# Interface edits to a minibinder for a CopG domain protein

The target is a bacterial ribbon-helix-helix CopG domain-containing protein, or possibly one domain of it.

Target sequence: MKNQHLSDPITMRIPRDLLAEIEEIASLTERSRSWVIVRAMKAYLAAEGREIRDIAKARCAIENGEGIDLDTVIEEAEAIIKGAAA

The site spans two helical stretches and the short loop between them, mixing aliphatic side chains with charged ones, mostly acidic. The binder has 82 residues and meets it with three helices.

Starting binder sequence: SNNPKGHALAVRAFHAIRRFRQILEASGGTRGAFLQVVKELRDEGKALKKAVEAQIESEADKKFALLKIARIFKEFLKEIQQ

Every structure and outcome here is a computational prediction, and none has been measured. Each variant is made from, and compared with, the template, meaning the best design so far. Edits always refer to the binder.

## p.Ala70Glu

Predicted binding strength for the p.Ala70Glu variant is far lower than for the template. Binder Ala70, in helix 3, sits against target Ile68 and Leu70. With glutamate there, the complex cannot be modelled with confidence. A larger, charged side chain probably fits poorly against this hydrophobic patch. The template keeps alanine.

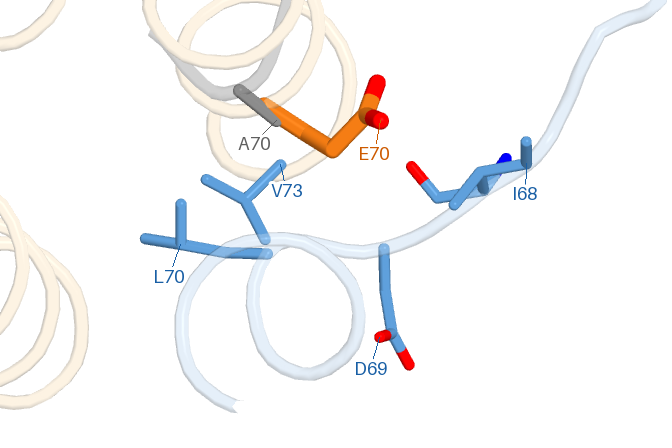
Close-up of p.Ala70Glu, with the old side chain in gray, the new one in orange, and target Ile68, Asp69, Leu70 and Val73 in blue. In every panel, a dashed line is a polar contact in that particular model; the description keeps to bonds found in a majority of the models.

## p.Arg31Glu

Consider p.Arg31Glu, which makes little difference to modelled binding. Binder Arg31, in helix 2, hydrogen-bonds to the backbone of target Ala84. Glutamate makes no lasting contact, while binder Leu35 picks up target Ile81. The hydrogen bond appears dispensable, but the edit is not kept.

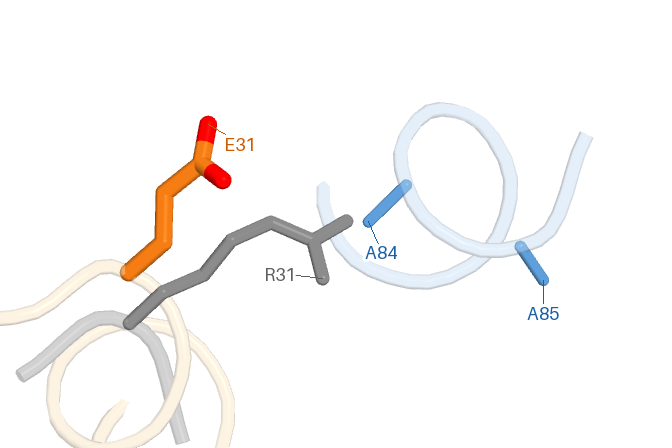
The p.Arg31Glu edit beside target Ala84 and Ala85.

## p.Arg31Gln

For binding to the target, p.Arg31Gln is predicted to be neutral. Glutamine can donate a hydrogen bond, but it is shorter than arginine and only grazes target Ala84. This again suggests that the backbone bond contributes little. The template is unchanged.

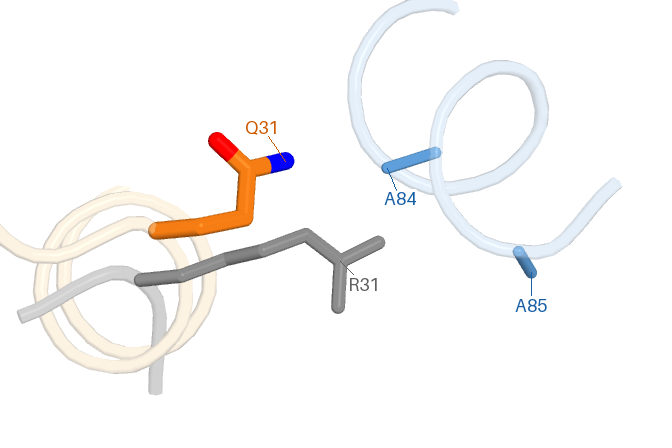
The p.Arg31Gln edit beside target Ala84 and Ala85.

## p.Arg18Pro

In the computational screen, p.Arg18Pro leaves binding about the same. Binder Arg18, in helix 1, brushes target Ala47, Glu48 and Glu51. Proline gives up these marginal contacts, and binder Leu77 gains one with target Ile80. Proline usually destabilizes a helix, although no net penalty shows here. Arginine stays.

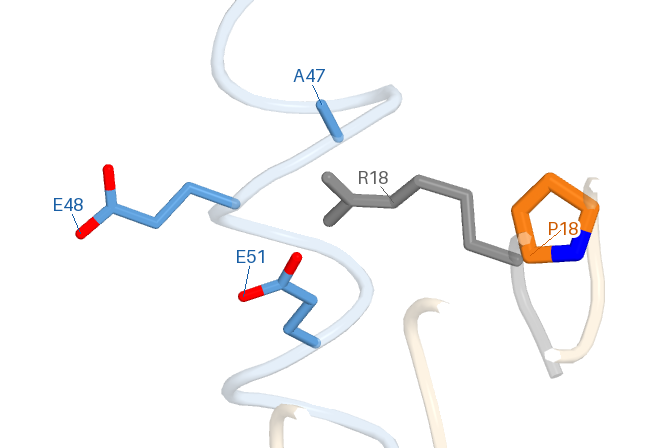
The p.Arg18Pro edit with target Ala47, Glu48 and Glu51.

## p.Lys49Val and p.Glu79Phe

With p.Lys49Val and p.Glu79Phe together, computed binding strength is lower than for the template. Two salt bridges disappear: binder Lys49 in helix 2 to target Asp71, and binder Glu79 in helix 3 to target Arg50. Valine lies against target Leu70, while phenylalanine finds no stable partner. Binder Arg21 also stops crowding the like-charged target Arg50.

The lost charge pairs plausibly outweigh these gains, but the cost cannot be assigned to either edit alone. Neither is kept.

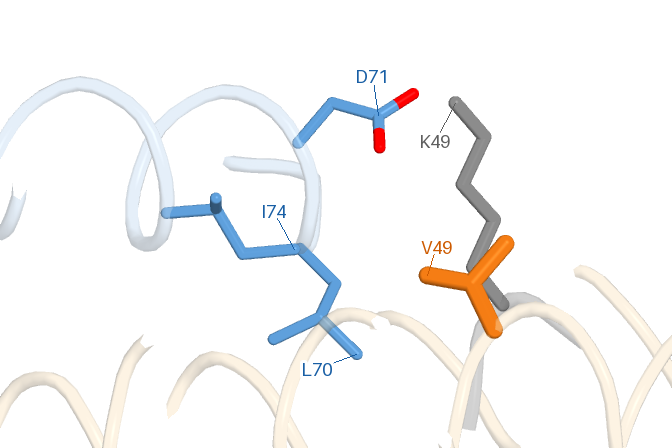
The p.Lys49Val edit with target Leu70, Asp71 and Ile74.

## p.Arg21Ala

Take p.Arg21Ala, which leaves predicted binding essentially where it was. Binder Arg21, in helix 1, holds a positive charge near target Arg50. Alanine removes that charge and has no sustained contact with the target. Any repulsion is probably mild, perhaps because long side chains can shift apart. The template retains arginine.

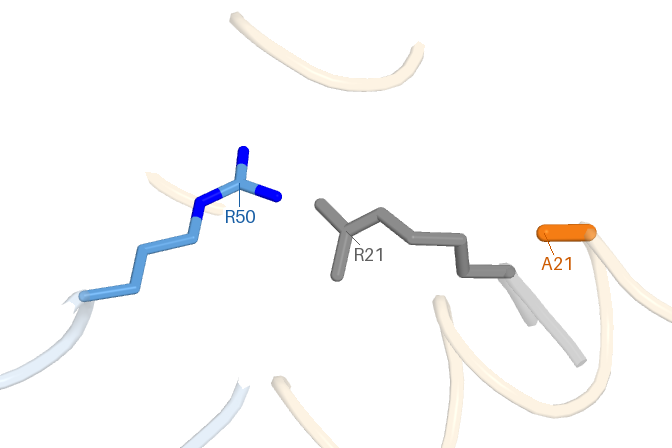
The p.Arg21Ala edit with target Arg50.

## p.Lys74Ser

For modelled binding, p.Lys74Ser is neutral. Binder Lys74, in helix 3, lies along target Ile68 and Glu76 and forms a salt bridge with the latter. Serine only skims target Ile68 and Val73. The bridge seems to add little, as can happen when water competes for the charges. Lysine stays.

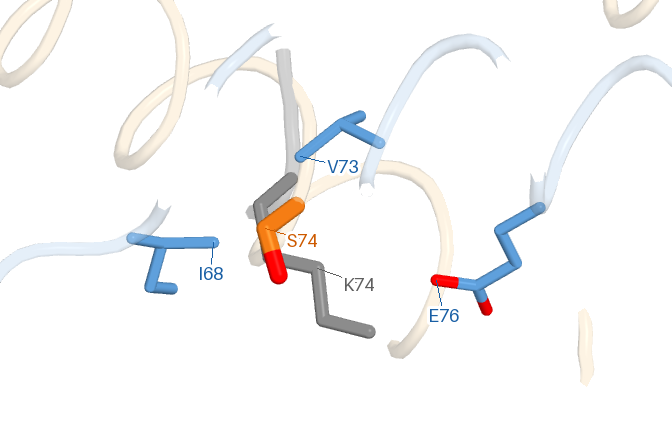
The p.Lys74Ser edit with target Ile68, Val73 and Glu76.

## p.Arg42Ile

The screen predicts that p.Arg42Ile leaves binding roughly unchanged. Binder Arg42, in helix 2, pairs with target Glu78 and rests on Ile81. Isoleucine instead meets target Ala77 and Glu78, while binder Lys49, Lys74 and Leu77 gain packing with target Leu70, Val73 and Ala77, respectively. That packing may offset the lost salt bridge. The edit is not carried forward.

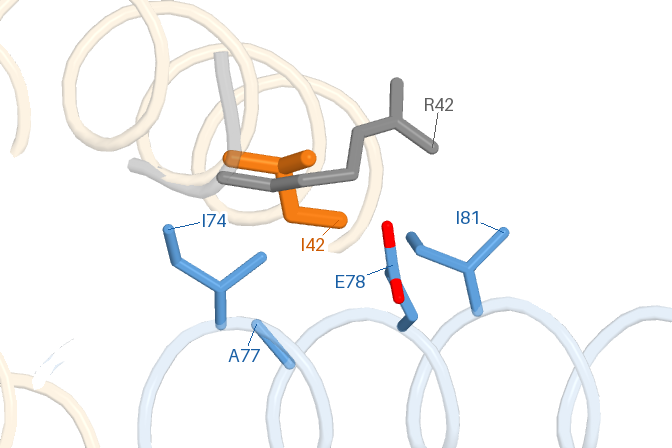
The p.Arg42Ile edit with target Ile74, Ala77, Glu78 and Ile81.

## p.Phe14Ala

Predicted binding strength for the p.Phe14Ala variant is higher than for the template. Binder Phe14, in helix 1, presses its ring against the charged target residues Arg50, Glu51 and Asp54. Alanine touches target Glu51 and the hydrophobic Ile55. Binder Val11, His15 and Arg21 also gain packing with target Ile55, Glu51 and Arg50, respectively.

Gains spread along the helix suggest that the bulky ring keeps it from settling against the target. This variant becomes the template.

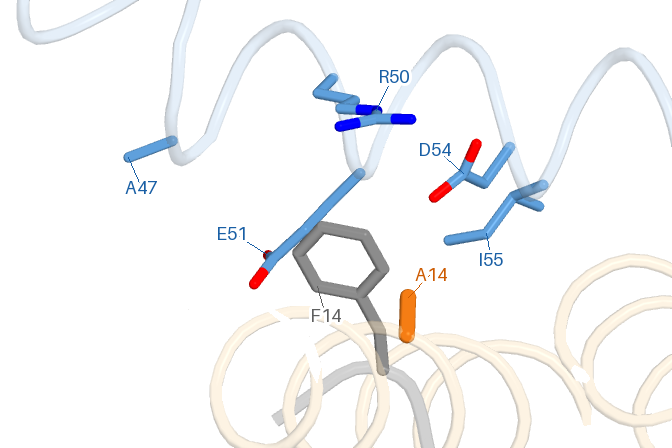
The p.Phe14Ala edit with target Arg50, Glu51, Asp54 and Ile55.

## p.Lys39Tyr

Consider p.Lys39Tyr, which does little to computed binding. At this helix 2 position, lysine and tyrosine both lean on target Ile81, so the ring apparently adds little to what lysine's aliphatic stem supplies. Target Glu78 gains packing from binder Arg42 and a salt bridge from binder Lys46, without a clear benefit. Lysine stays.

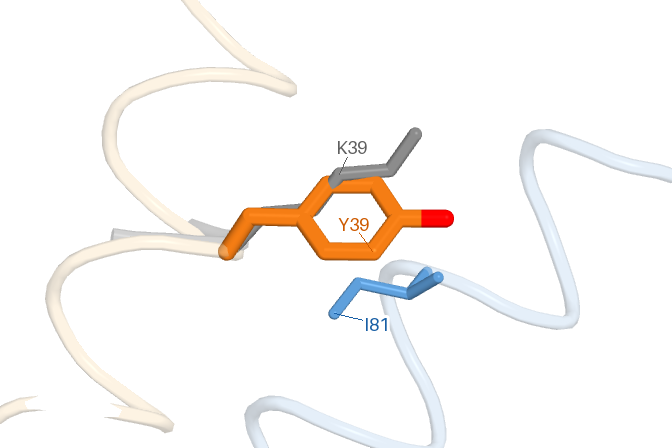
The p.Lys39Tyr edit beside target Ile81.

## p.Ala70Lys

For binding to the target, p.Ala70Lys is predicted to be strongly detrimental. Alanine's fit against target Ile68 and Leu70 gives way to a complex with no reliable arrangement. Both charge signs fare badly here, so the likely problem is bulk, burial of a charge, or both. Alanine remains.

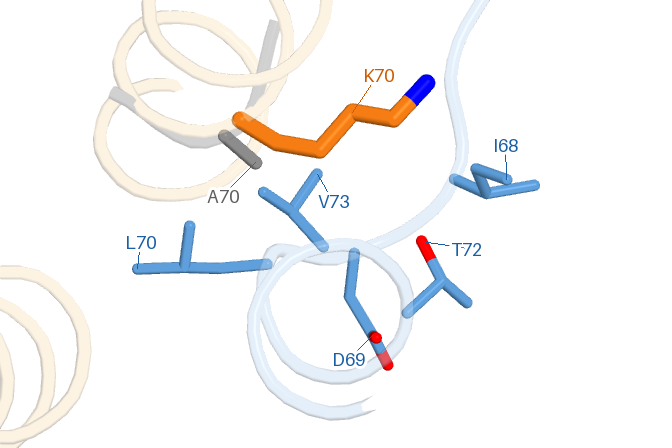
The p.Ala70Lys edit with target Ile68, Asp69, Leu70, Thr72 and Val73.

## p.Ile17Trp and p.Leu66Tyr

In the screen, p.Ile17Trp with p.Leu66Tyr is predicted to weaken binding. Binder Ile17, in helix 1, has no persistent target contact, and binder Leu66, in helix 3, scarcely reaches target Leu70. Tryptophan now meets target Arg50 and Asp54, and tyrosine rests on target Leu70. However, binder Ala14 loses target Ile55, and binder Arg21 loses its packing with target Arg50 and a salt bridge to Asp54.

Added bulk may be displacing helix 1, though neither edit is tested alone. Both are dropped.

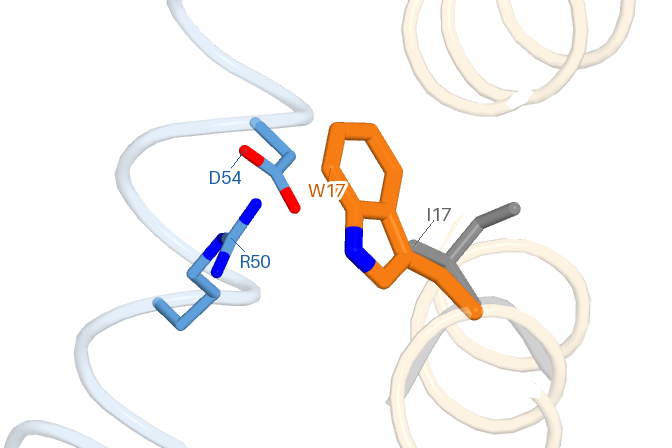
The p.Ile17Trp edit with target Arg50 and Asp54.

## p.Arg31Phe

Modelled binding strength for the p.Arg31Phe variant is about level with the template. The hydrogen bond to the backbone of target Ala84 is exchanged for ring packing against the same residue. This position seems tolerant of very different chemistry. The template stands.

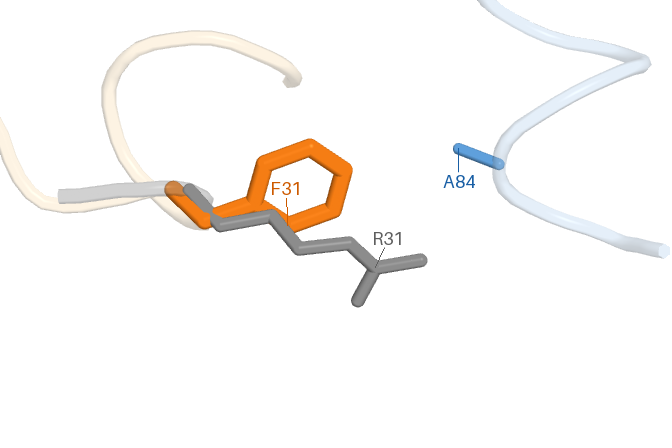
The p.Arg31Phe edit beside target Ala84.

## p.Ile72Leu

Take p.Ile72Leu, which is predicted to help binding. Binder Ile72, in helix 3, contacts target Ile55 and Ala58. Leucine keeps both and also reaches target Asp54. Binder Val11 loses its packing with target Ile55, and binder Arg21 loses its bridge to target Asp54, so neither contact looks essential.

Leucine is the same size as isoleucine but branches farther from the backbone, which may suit both this surface and the helix better. The edit joins p.Phe14Ala in the template.

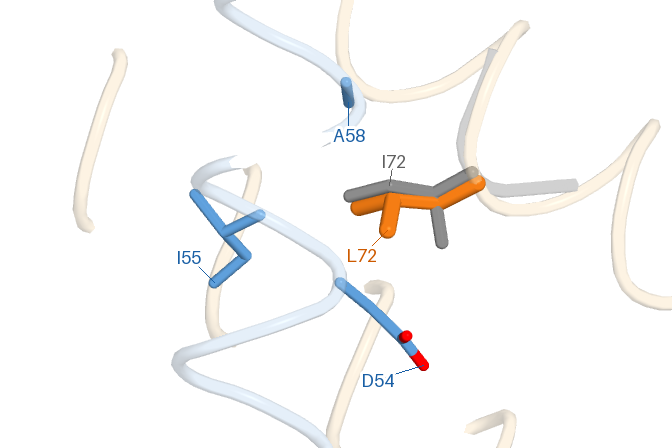
The p.Ile72Leu edit with target Asp54, Ile55 and Ala58.

## p.Arg31Trp and p.Lys68Val

For computed binding, the pairing of p.Arg31Trp and p.Lys68Val is beneficial. Tryptophan lies against target Ala84 in place of arginine's hydrogen bond. In helix 3, binder Lys68 touches target Ile62, whereas valine packs against target Arg59. Binder Leu35 also gains target Ile81.

Removing a positive charge near target Arg59 may help, as may tryptophan's broad surface. The neutral edits at binder position 31 hint at a role for valine, but no variant separates the two. Both enter the template.

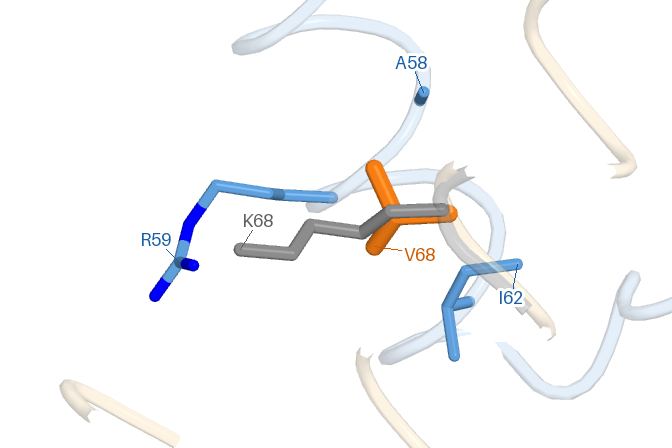
The p.Lys68Val edit with target Ala58, Arg59 and Ile62.

## p.His15Arg

The screen predicts little change in binding for p.His15Arg. Binder His15, in helix 1, hydrogen-bonds to target Glu51, and arginine makes a salt bridge instead. Binder Arg18 already pairs with that glutamate in the template, which may limit the value of another positive charge. Histidine stays.

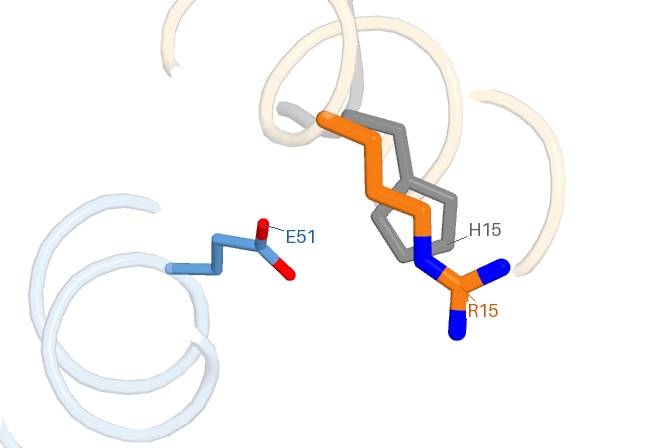
The p.His15Arg edit beside target Glu51.

## p.Val11Glu and p.Leu67Met

With p.Val11Glu and p.Leu67Met, expected binding strength is about level with the template. Binder Val11, in helix 1, only brushes target Ile55, while the longer glutamate packs against it. Binder Leu67, in helix 3, covers target Ile62, Gly67 and Ile68, and methionine keeps only the first two. Binder Val68 shifts from target Arg59 to Ile62. The edits may cancel, or each may matter little. Neither is kept.

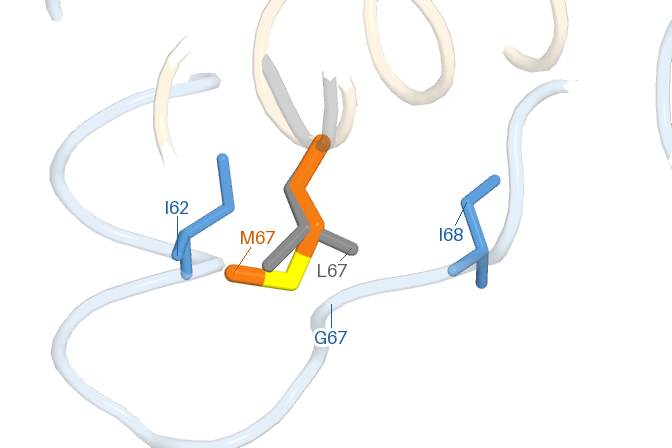
The p.Leu67Met edit with target Ile62, Gly67 and Ile68.

## p.Leu35His

Consider p.Leu35His, which hardly alters predicted binding. Binder Leu35, in helix 2, spans target Ile81 and Ala84, and histidine retains only the former. Elsewhere, binder Arg71 loses target Ala61. This end of the interface appears to accept a more polar side chain. The template keeps leucine.

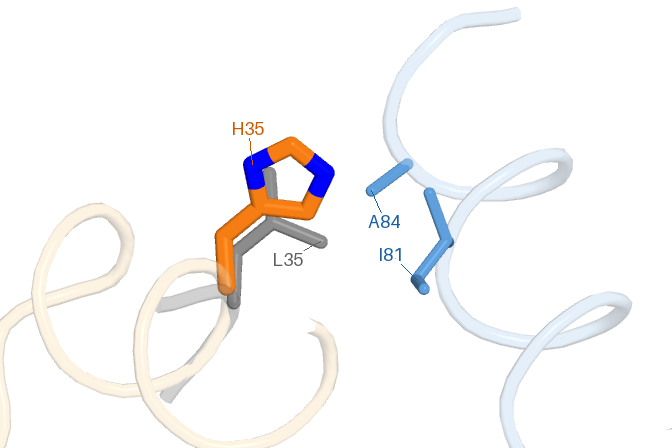
The p.Leu35His edit with target Ile81 and Ala84.

## The design with p.Phe14Ala, p.Arg31Trp, p.Lys68Val and p.Ile72Leu

The best design overall carries these four edits. Its predicted binding is far better than that of the starting design, and its interface is modelled with confidence.

Final binder sequence: SNNPKGHALAVRAAHAIRRFRQILEASGGTWGAFLQVVKELRDEGKALKKAVEAQIESEADKKFALLVIARLFKEFLKEIQQ

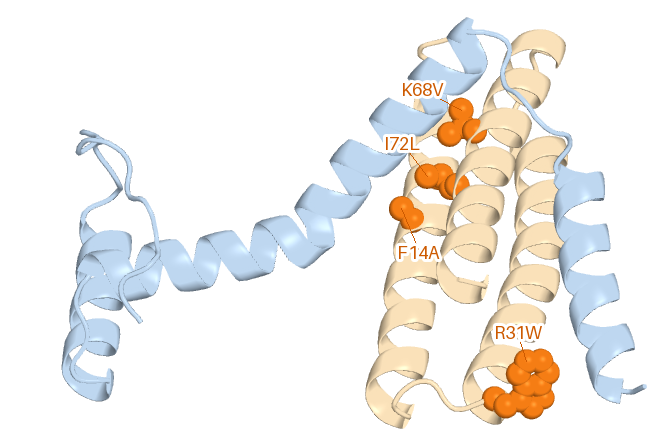
The whole final complex, with the target in pale blue, the binder in pale orange, and side chains that differ from the start as orange spheres.

## What this target wants from a binder

The predictions favor a close, largely hydrophobic fit, with small side chains at two binder positions. Ala70 faces target Ile68 and Leu70, and Ala14 faces target Glu51 and Ile55. Leucine is preferred to isoleucine at binder position 72, against target Asp54, Ile55 and Ala58. Binder Trp31 and Val68 are supported only as a pair.

Further packing comes from binder Phe34 and Val38 around target Ile80, binder Phe64 and Leu67 around target Ile62, and binder Ile69 on target Leu70. The case for keeping these hydrophobic rests mainly on modelled contacts.

Complementary charges accompany this packing. Binder Lys49 and Glu79, opposite target Asp71 and Arg50, are worth retaining because replacing both weakens predicted binding. Binder Arg18 and Arg71 pair with target Glu51 and Glu66 in the final model, though those bridges are untested. The bridges from binder Arg42 and Lys74 each appear expendable in the starting design, and binder positions 15, 21, 31, 35 and 39 tolerate the replacements tried.

Above all, the predictions argue against a long, charged side chain at binder position 70. They also disfavor phenylalanine at binder position 14 and large aromatics at 17 and 66 together. On this target, a side chain's own contacts seem to matter less than whether it lets its neighbors make theirs.